User: What is the target, and where does the binder sit?

Model: It is SycN, a type III secretion chaperone from Pseudomonas. The site is mostly a face of beta strands, bordered by helices and loops, where hydrophobic and charged side chains mix. All structures and outcomes here are computed, with no experimental check.

User: The target sequence is MRWVDEALVQFCQSQGVSVSAPVADLIQLEFQAWTLHLERHARSLTLWVALELPWHMHYQALNRALALTYSRTGPGLPLRCGWVRDNGLLLFITLGERRVTVPVLEEARRTLSRAREAVLAP

The starting nanobody is QVQLVESGGGLVQPGGSLRLSCAASGFTFSDYFMNWYRQVPGQGLEWVTSISYSGRTEYADSVKGRFTVSRDNPKSTVSLQMNSLKPEDTGVYYCMAIGGDLDNPLHWGQGTQVTVSS

Folding the sequences together gives this model.
């Protein structure tokens, strides 16, 4: 998976973060209002963001997240969601190693950012 | 420590059936969102199905109507019944759990091989 390391280093650099080889299995990129996680396992990479939500927002947030996953088919990135504990919603994209390139990582970041905003909208 | 162990893979002819199982330990299983993924030769990794902590299921279009996911919370297992298997279903099937805490929510099994061939 050496080309995956190269793509991760370049992607992080494009976000202003220096990461040295060998690349850790978990990378956290902190943005103003959220943290993007890139987590490697086996021959895949999962990009994810966790949303800690007040209880009264859970139904709305989950319904919006499910709508984003149901309505997006075809060649785009495979956005999924799932619960984490009592008050956590995970939004994530899992990619096989062959798809881990800088352009795809950039698209995944944008996809997760827009999904987070859509779920959290008033 | 969270552990997920898949079983039930094997060699089967087209049109046959297999039942995969994922045994979970080291956590409160009923709180977890459970998923099946498969690594398909030439196609890469793809999502197959999910089952929520409350039993709500979703399926990829390619398996809908042929595969059924279920969970047995008392036994800490999730199962995947695969019917009408096709050669394109060949791959390594991974169980994946979402849960625990927000800092380390992803947990993967080691995978089980399914081969659909004449």
């Amino acid at each position: 998976m050496r080309w995956v390391d190269e793509a991760l280093v370049q992607f992080c650099q494009s976000q202003g973060v220096s990461v040295s080889a060998p690349v850790a299995d978990l990378i956290q990129l902190e943005f103003q209002a959220w943290t993007l996680h890139l987590e490697r396992h086996a021959r895949s990479l999962t990009l994810w963001v966790a949303l800690e939500l007040p209880w009264h927002m859970h139904y709305q947030a989950l319904n919006r997240a499910l709508a984003l996953t149901y309505s997006r088919t075809g060649p785009g990135l495979p956005l999924r969601c799932g619960w984490v504990r009592d008050n956590g919603l995970l939004l994530f994209i899992t990619l096989g190693e062959r798809r881990v390139t800088v352009p795809v990582l950039e698209e995944a970041r944008r996809t997760l950012s827009r999904a987070r905003e859509a779920v959290l909208a008033p | 420590q969270v552990q997920l162990v898949e079983s039930g893979g094997g060699l089967v002819q087209p049109g046959g059936s297999l039942r995969l199982s994922c045994a979970a330990s080291g956590f409160t299983f009923s709180d977890y969102f459970m998923n099946w993924y498969r690594q398909v030769p030439g196609q890469g990794l793809e999502w197959v199905t999910s089952i929520s902590y409350s039993g709500r299921t979703e399926y990829a279009d390619s398996v809908k109507g042929r595969f059924t996911v279920s969970r047995d919370n008392p036994k800490s297992t999730v199962s995947l019944q695969m019917n009408s298997l096709k050669p394109e279903d060949t791959g390594v099937y991974y169980c994946m759990a979402i849960g625990g805490d927000l800092d380390n929510p992803l947990h993967w099994g080691q995978g089980t091989q399914v081969t659909v061939s004449s």

How do they meet?

Model: Numbering runs sequentially along each chain, without an antibody scheme. In the binder's CDR3 loop, M96, I98, L102, P105 and L106 cover the target's strands, including W48, V84, L90 and F92. Binder F33 in CDR1 lies against target G82, while in CDR2, Y53 meets target W83 and E58 pairs with target R80. The framework also packs against the target.

User: Each round changes the running best, initially this design. What do Y53L and G99I do?

Model: They give a far poorer predicted binder. Binder Y53 rests on target W83, and G99 in CDR3 grazes target W83 and V84. The variant has no reliable pose. Isoleucine may crowd the loop, but the loss of the tyrosine ring could also matter.

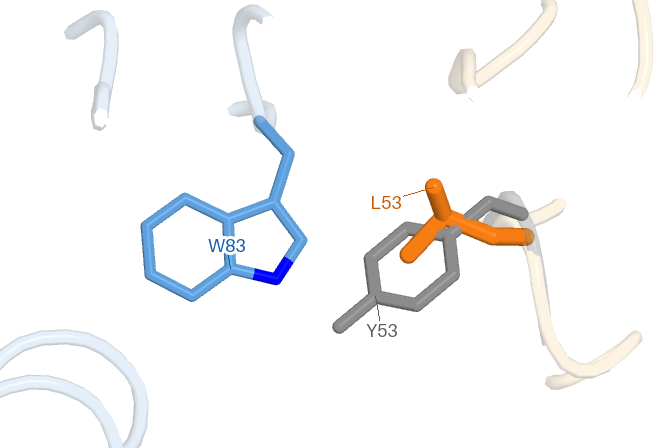
Y53L overlaid on the earlier pose near target W83, with old side chains gray, new ones orange and target residues blue. These views use one predicted model apiece and draw its polar contacts as dashes; only those that persist from model to model count as bonds in the text.

User: And Y53N with R56D, both in CDR2?

Model: This is a better predicted binder and becomes the running best. N53 only brushes target W83, and D56 gives up the arginine's faint contact with target L66 and Y70. Reduced contact does not explain the gain. More negative charge may suit a site with several arginines, though neither swap is tested alone.

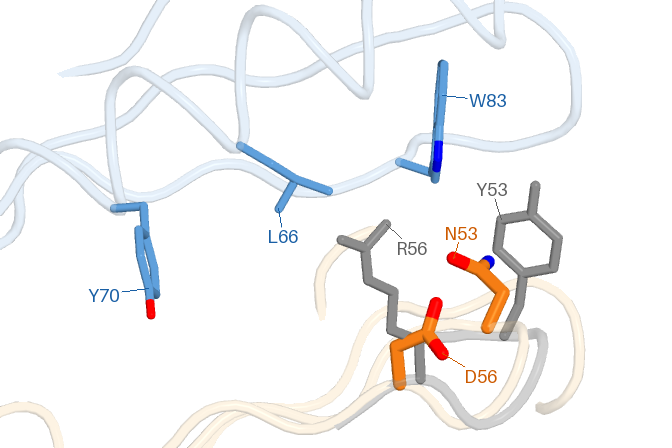
Y53N and R56D with target L66, Y70 and W83.

User: What about F33N and L102F?

Model: The pair makes a far poorer predicted binder, with no dependable pose. Binder F33 covers target G82, whose lack of a side chain leaves room for a ring, and L102 fits against target A50, E52, V84 and G88. Asparagine may cover too little, or phenylalanine may be too bulky.

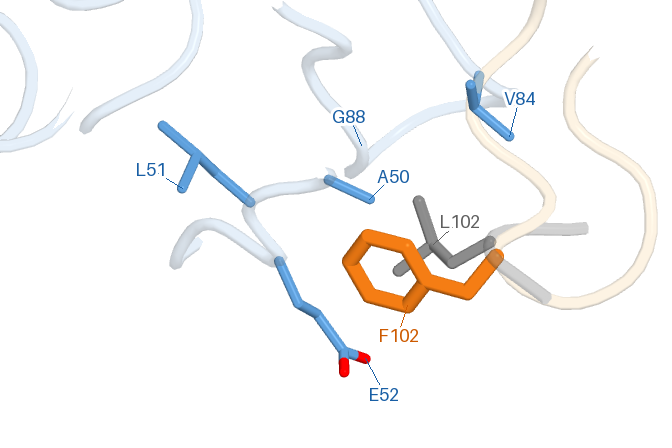
L102F overlaid on the earlier pose, among target A50, E52, V84 and G88.

User: Suppose F33Y is paired with S50A?

Model: That is a far poorer predicted binder, and its placement is uncertain. Tyrosine adds a hydroxyl to the ring over target G82, perhaps without a hydrogen-bond partner. Alanine removes one from binder S50 in CDR2, which lightly touches target R80.

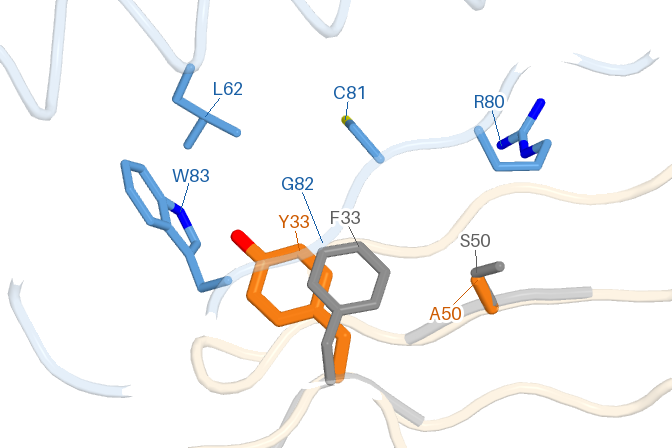
F33Y and S50A overlaid on the earlier pose, near target R80, G82 and W83.

User: How do I98F and D101E in CDR3 fare?

Model: The outcome is a far poorer predicted binder, without a trustworthy pose. Binder I98 nestles against target G82, L90 and F92, while D101 just reaches target V84. Both swaps add size, and a rigid ring may not fit the isoleucine's space.

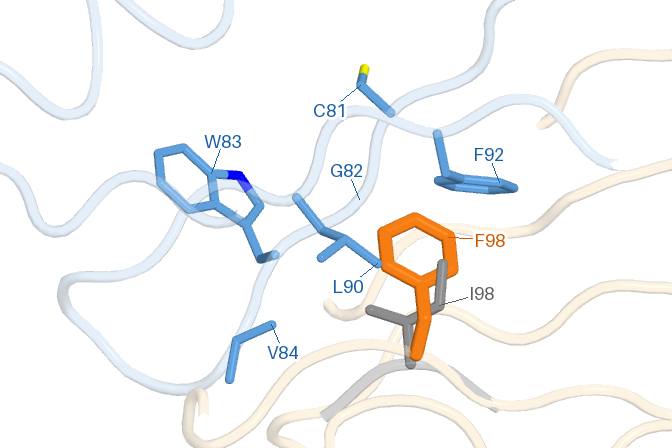
I98F overlaid on the earlier pose, facing target G82, L90 and F92.

User: What if F33Y comes with E58Y?

Model: It is a far poorer predicted binder, with no settled pose. Besides altering the ring over target G82, this removes the charge that lets binder E58 form a salt bridge with target R80. Either change could be costly.

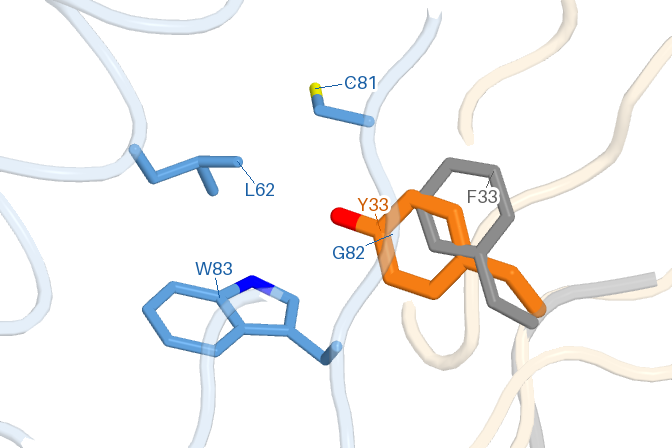
F33Y overlaid on the earlier pose, beside target L62, G82 and W83.

User: What comes of N53V and L106Y?

Model: A far poorer predicted binder, which docks differently. Binder L106 packs against target E39, T46, W48 and L90, whereas Y106 lands on target C81. V53 loses the light touch on target W83. The tyrosine may be too large for the leucine's niche.

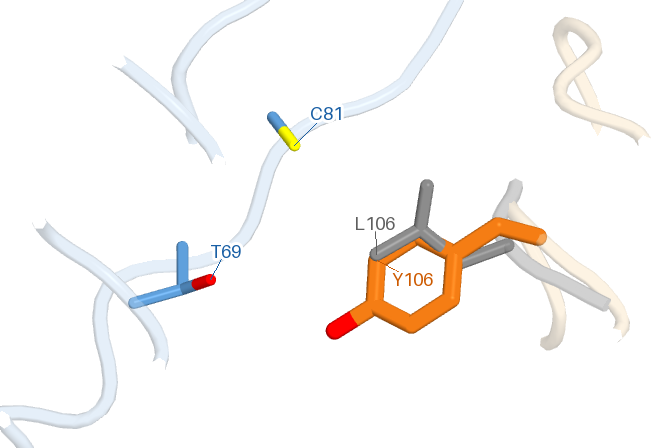
L106Y near target T69 and C81, with the old binder overlaid on the new pose.

User: And D101M with L106R?

Model: These yield a far poorer predicted binder that cannot be placed reliably. Methionine removes a charge beside target V84. Arginine might seem a partner for target E39, but it also brings charge against target W48 and L90, which probably prefer leucine.

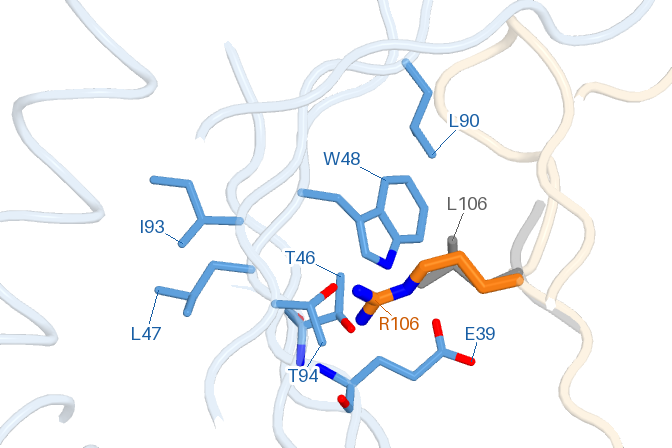
L106R overlaid on the earlier pose, near target E39, T46, W48 and L90.

User: How about F33W and L106I?

Model: The variant is a far poorer predicted binder, and its pose shifts. W33 meets target L62 and W83 instead of G82, and binder G100 gains a backbone hydrogen bond to target W83. However, I106 has no stable contact, and binder L45, L102 and P105 lose target T94, E52 and L90, respectively. The new contacts apparently cannot offset those losses.

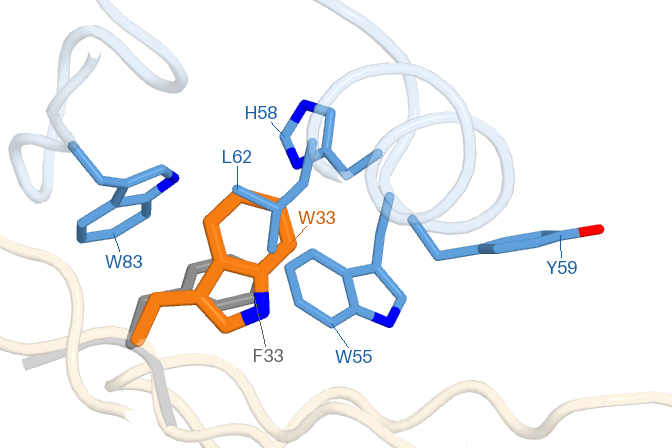
F33W by target L62 and W83, with the old binder overlaid on the new pose.

User: What happens with I98Q and G100K?

Model: They produce a far poorer predicted binder with no clear pose. Glutamine puts a polar group where binder I98 meets target L90 and F92. Binder G100 skims target V84 and R85, so lysine there could add crowding and charge repulsion.

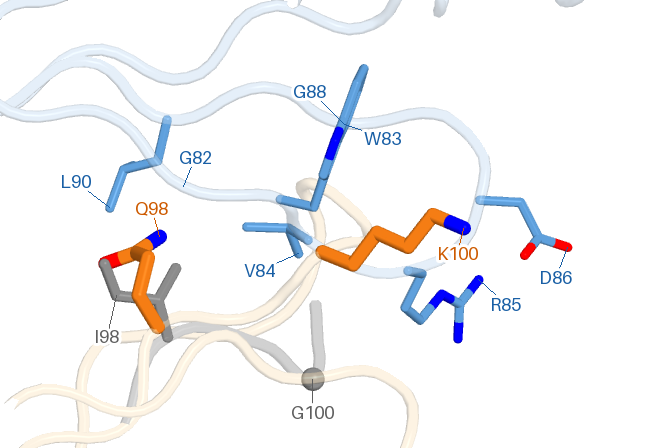
I98Q and G100K overlaid on the earlier pose, near target V84, R85 and L90.

User: And N35L in CDR1 with N53M?

Model: Together they make a far poorer predicted binder. L35 grazes target F92 where the asparagine has no steady contact, and M53 goes beyond a light touch to pack against target W83 and R85. Binder L102 loses target A50, but the contacts hardly explain so large a drop.

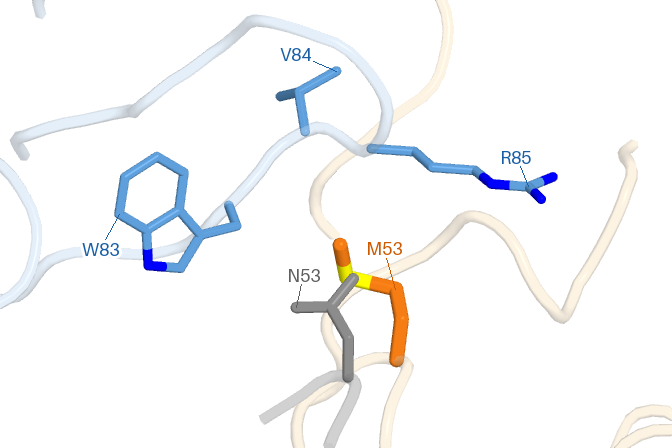
N53M alongside target W83, V84 and R85.

User: What does I98Y do with G99I?

Model: It gives a far poorer predicted binder, lacking a credible pose. Both swaps enlarge neighboring CDR3 residues, one against target G82, L90 and F92, the other beside W83 and V84. The loop may no longer lie flat on the strands.

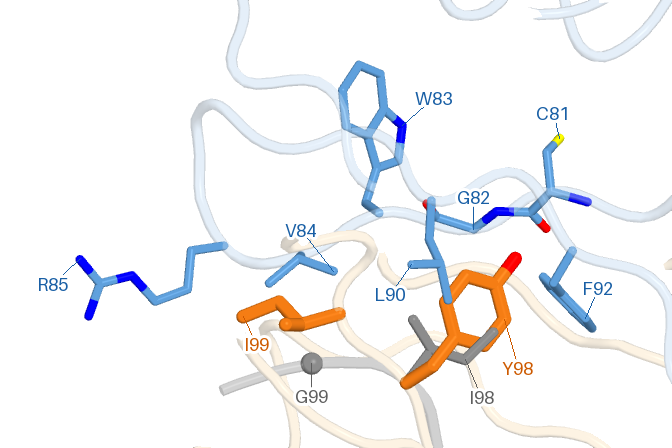
I98Y and G99I overlaid on the earlier pose, near target G82, W83, V84 and F92.

User: What about D101Y and L106Q?

Model: This design is a far poorer predicted binder, its position unresolved. A ring replaces the acid near target V84, and a polar amide replaces the leucine against target W48 and L90. Losing that hydrophobic packing is one plausible cause.

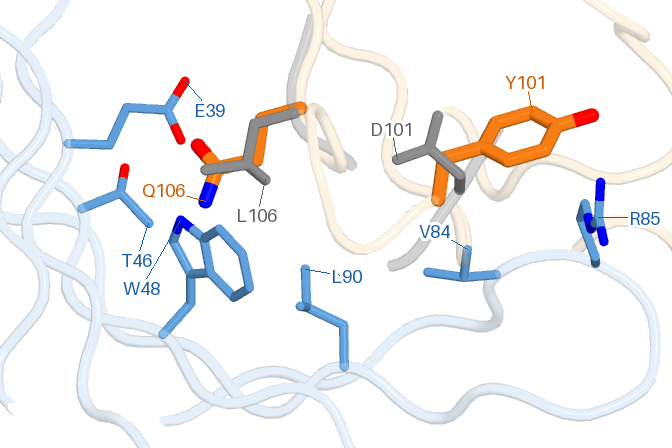
L106Q and D101Y overlaid on the earlier pose, with target W48, V84 and L90.

User: And D101E with N104H?

Model: The result is a far poorer predicted binder with no reliable pose. Binder D101 and N104 only brush target V84 and E39, respectively, so contacts explain little. These residues may help shape CDR3.

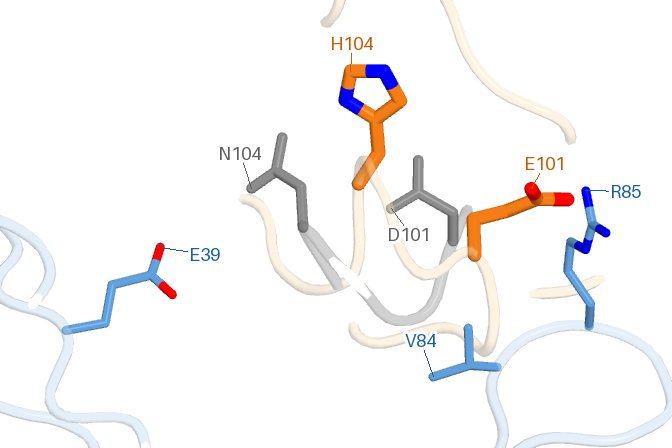
D101E and N104H overlaid on the earlier pose, near target E39, V84 and R85.

User: How does F33Y fare with G99S?

Model: It is a far poorer predicted binder, with no firm placement. Each swap adds a hydroxyl, near target G82 and near W83 and V84, respectively. Every pairing with F33Y so far loses, which casts suspicion on it, but serine may also restrict a backbone that needs glycine.

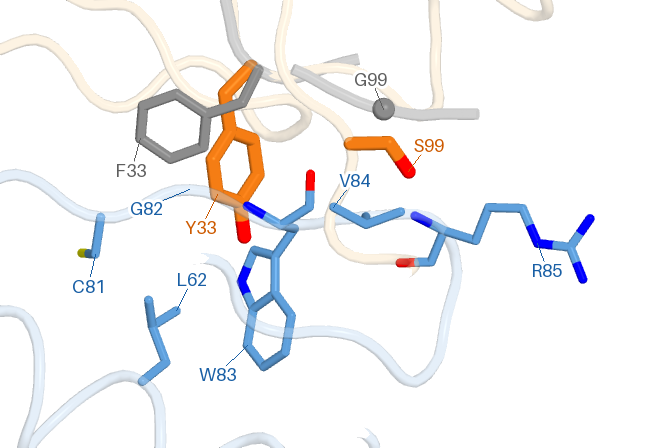
F33Y and G99S overlaid on the earlier pose, beside target G82, W83 and V84.

User: What do E58D and L102I do?

Model: They give a better predicted binder, the new running best. The shorter D58 keeps the salt bridge to target R80, and I102 holds target A50, E52 and V84 while releasing G88. Binder F33 gains target L62 and C81, and G100 forms a backbone hydrogen bond with target R85, although L106 loses target L90. The pair may let the binder settle more snugly, but neither swap can be credited alone.

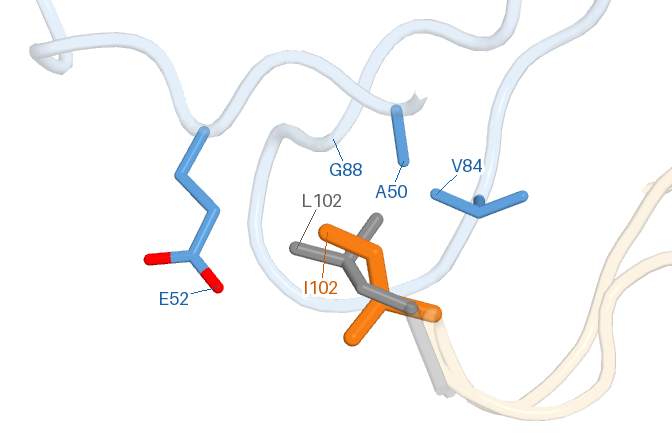
L102I with target A50, E52, V84 and G88.

User: Which design is best overall?

Model: The one carrying Y53N, R56D, E58D and L102I. It is a far better predicted binder than the start, with a confidently modelled interface.

Its sequence is QVQLVESGGGLVQPGGSLRLSCAASGFTFSDYFMNWYRQVPGQGLEWVTSISNSGDTDYADSVKGRFTVSRDNPKSTVSLQMNSLKPEDTGVYYCMAIGGDIDNPLHWGQGTQVTVSS

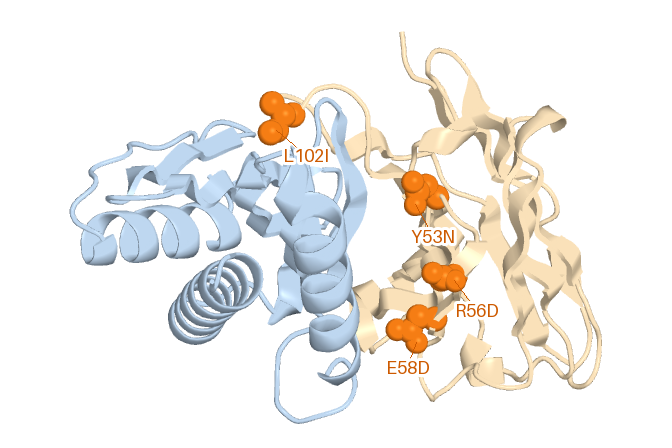
The final complex, with the target pale blue, the binder pale orange and side chains that differ from the start as orange spheres.

User: What does this target want from a binder?

Model: The predictions favor aliphatic CDR3 side chains across its strands: binder M96 and I98 on target F92, I102 on A50, E52 and V84, and L106 on E39, T46 and W48, with P105 also covering W48 and L90. They favor phenylalanine at binder 33 over target G82, and acids at binder 58 and 101, which pair with target R80 and R85 in the best design. Binder Y37, L45, W47 and W108 add framework packing, chiefly around target T94 and R80.

Small polar residues suit binder 53 and 56, and glycines at 99 and 100 are best kept. The predictions disfavor rings at binder 98, 102 and 106, polar replacements at 98 and 106, and the tested alternatives to F33. Since swaps always come in pairs, these single-position preferences remain inferences.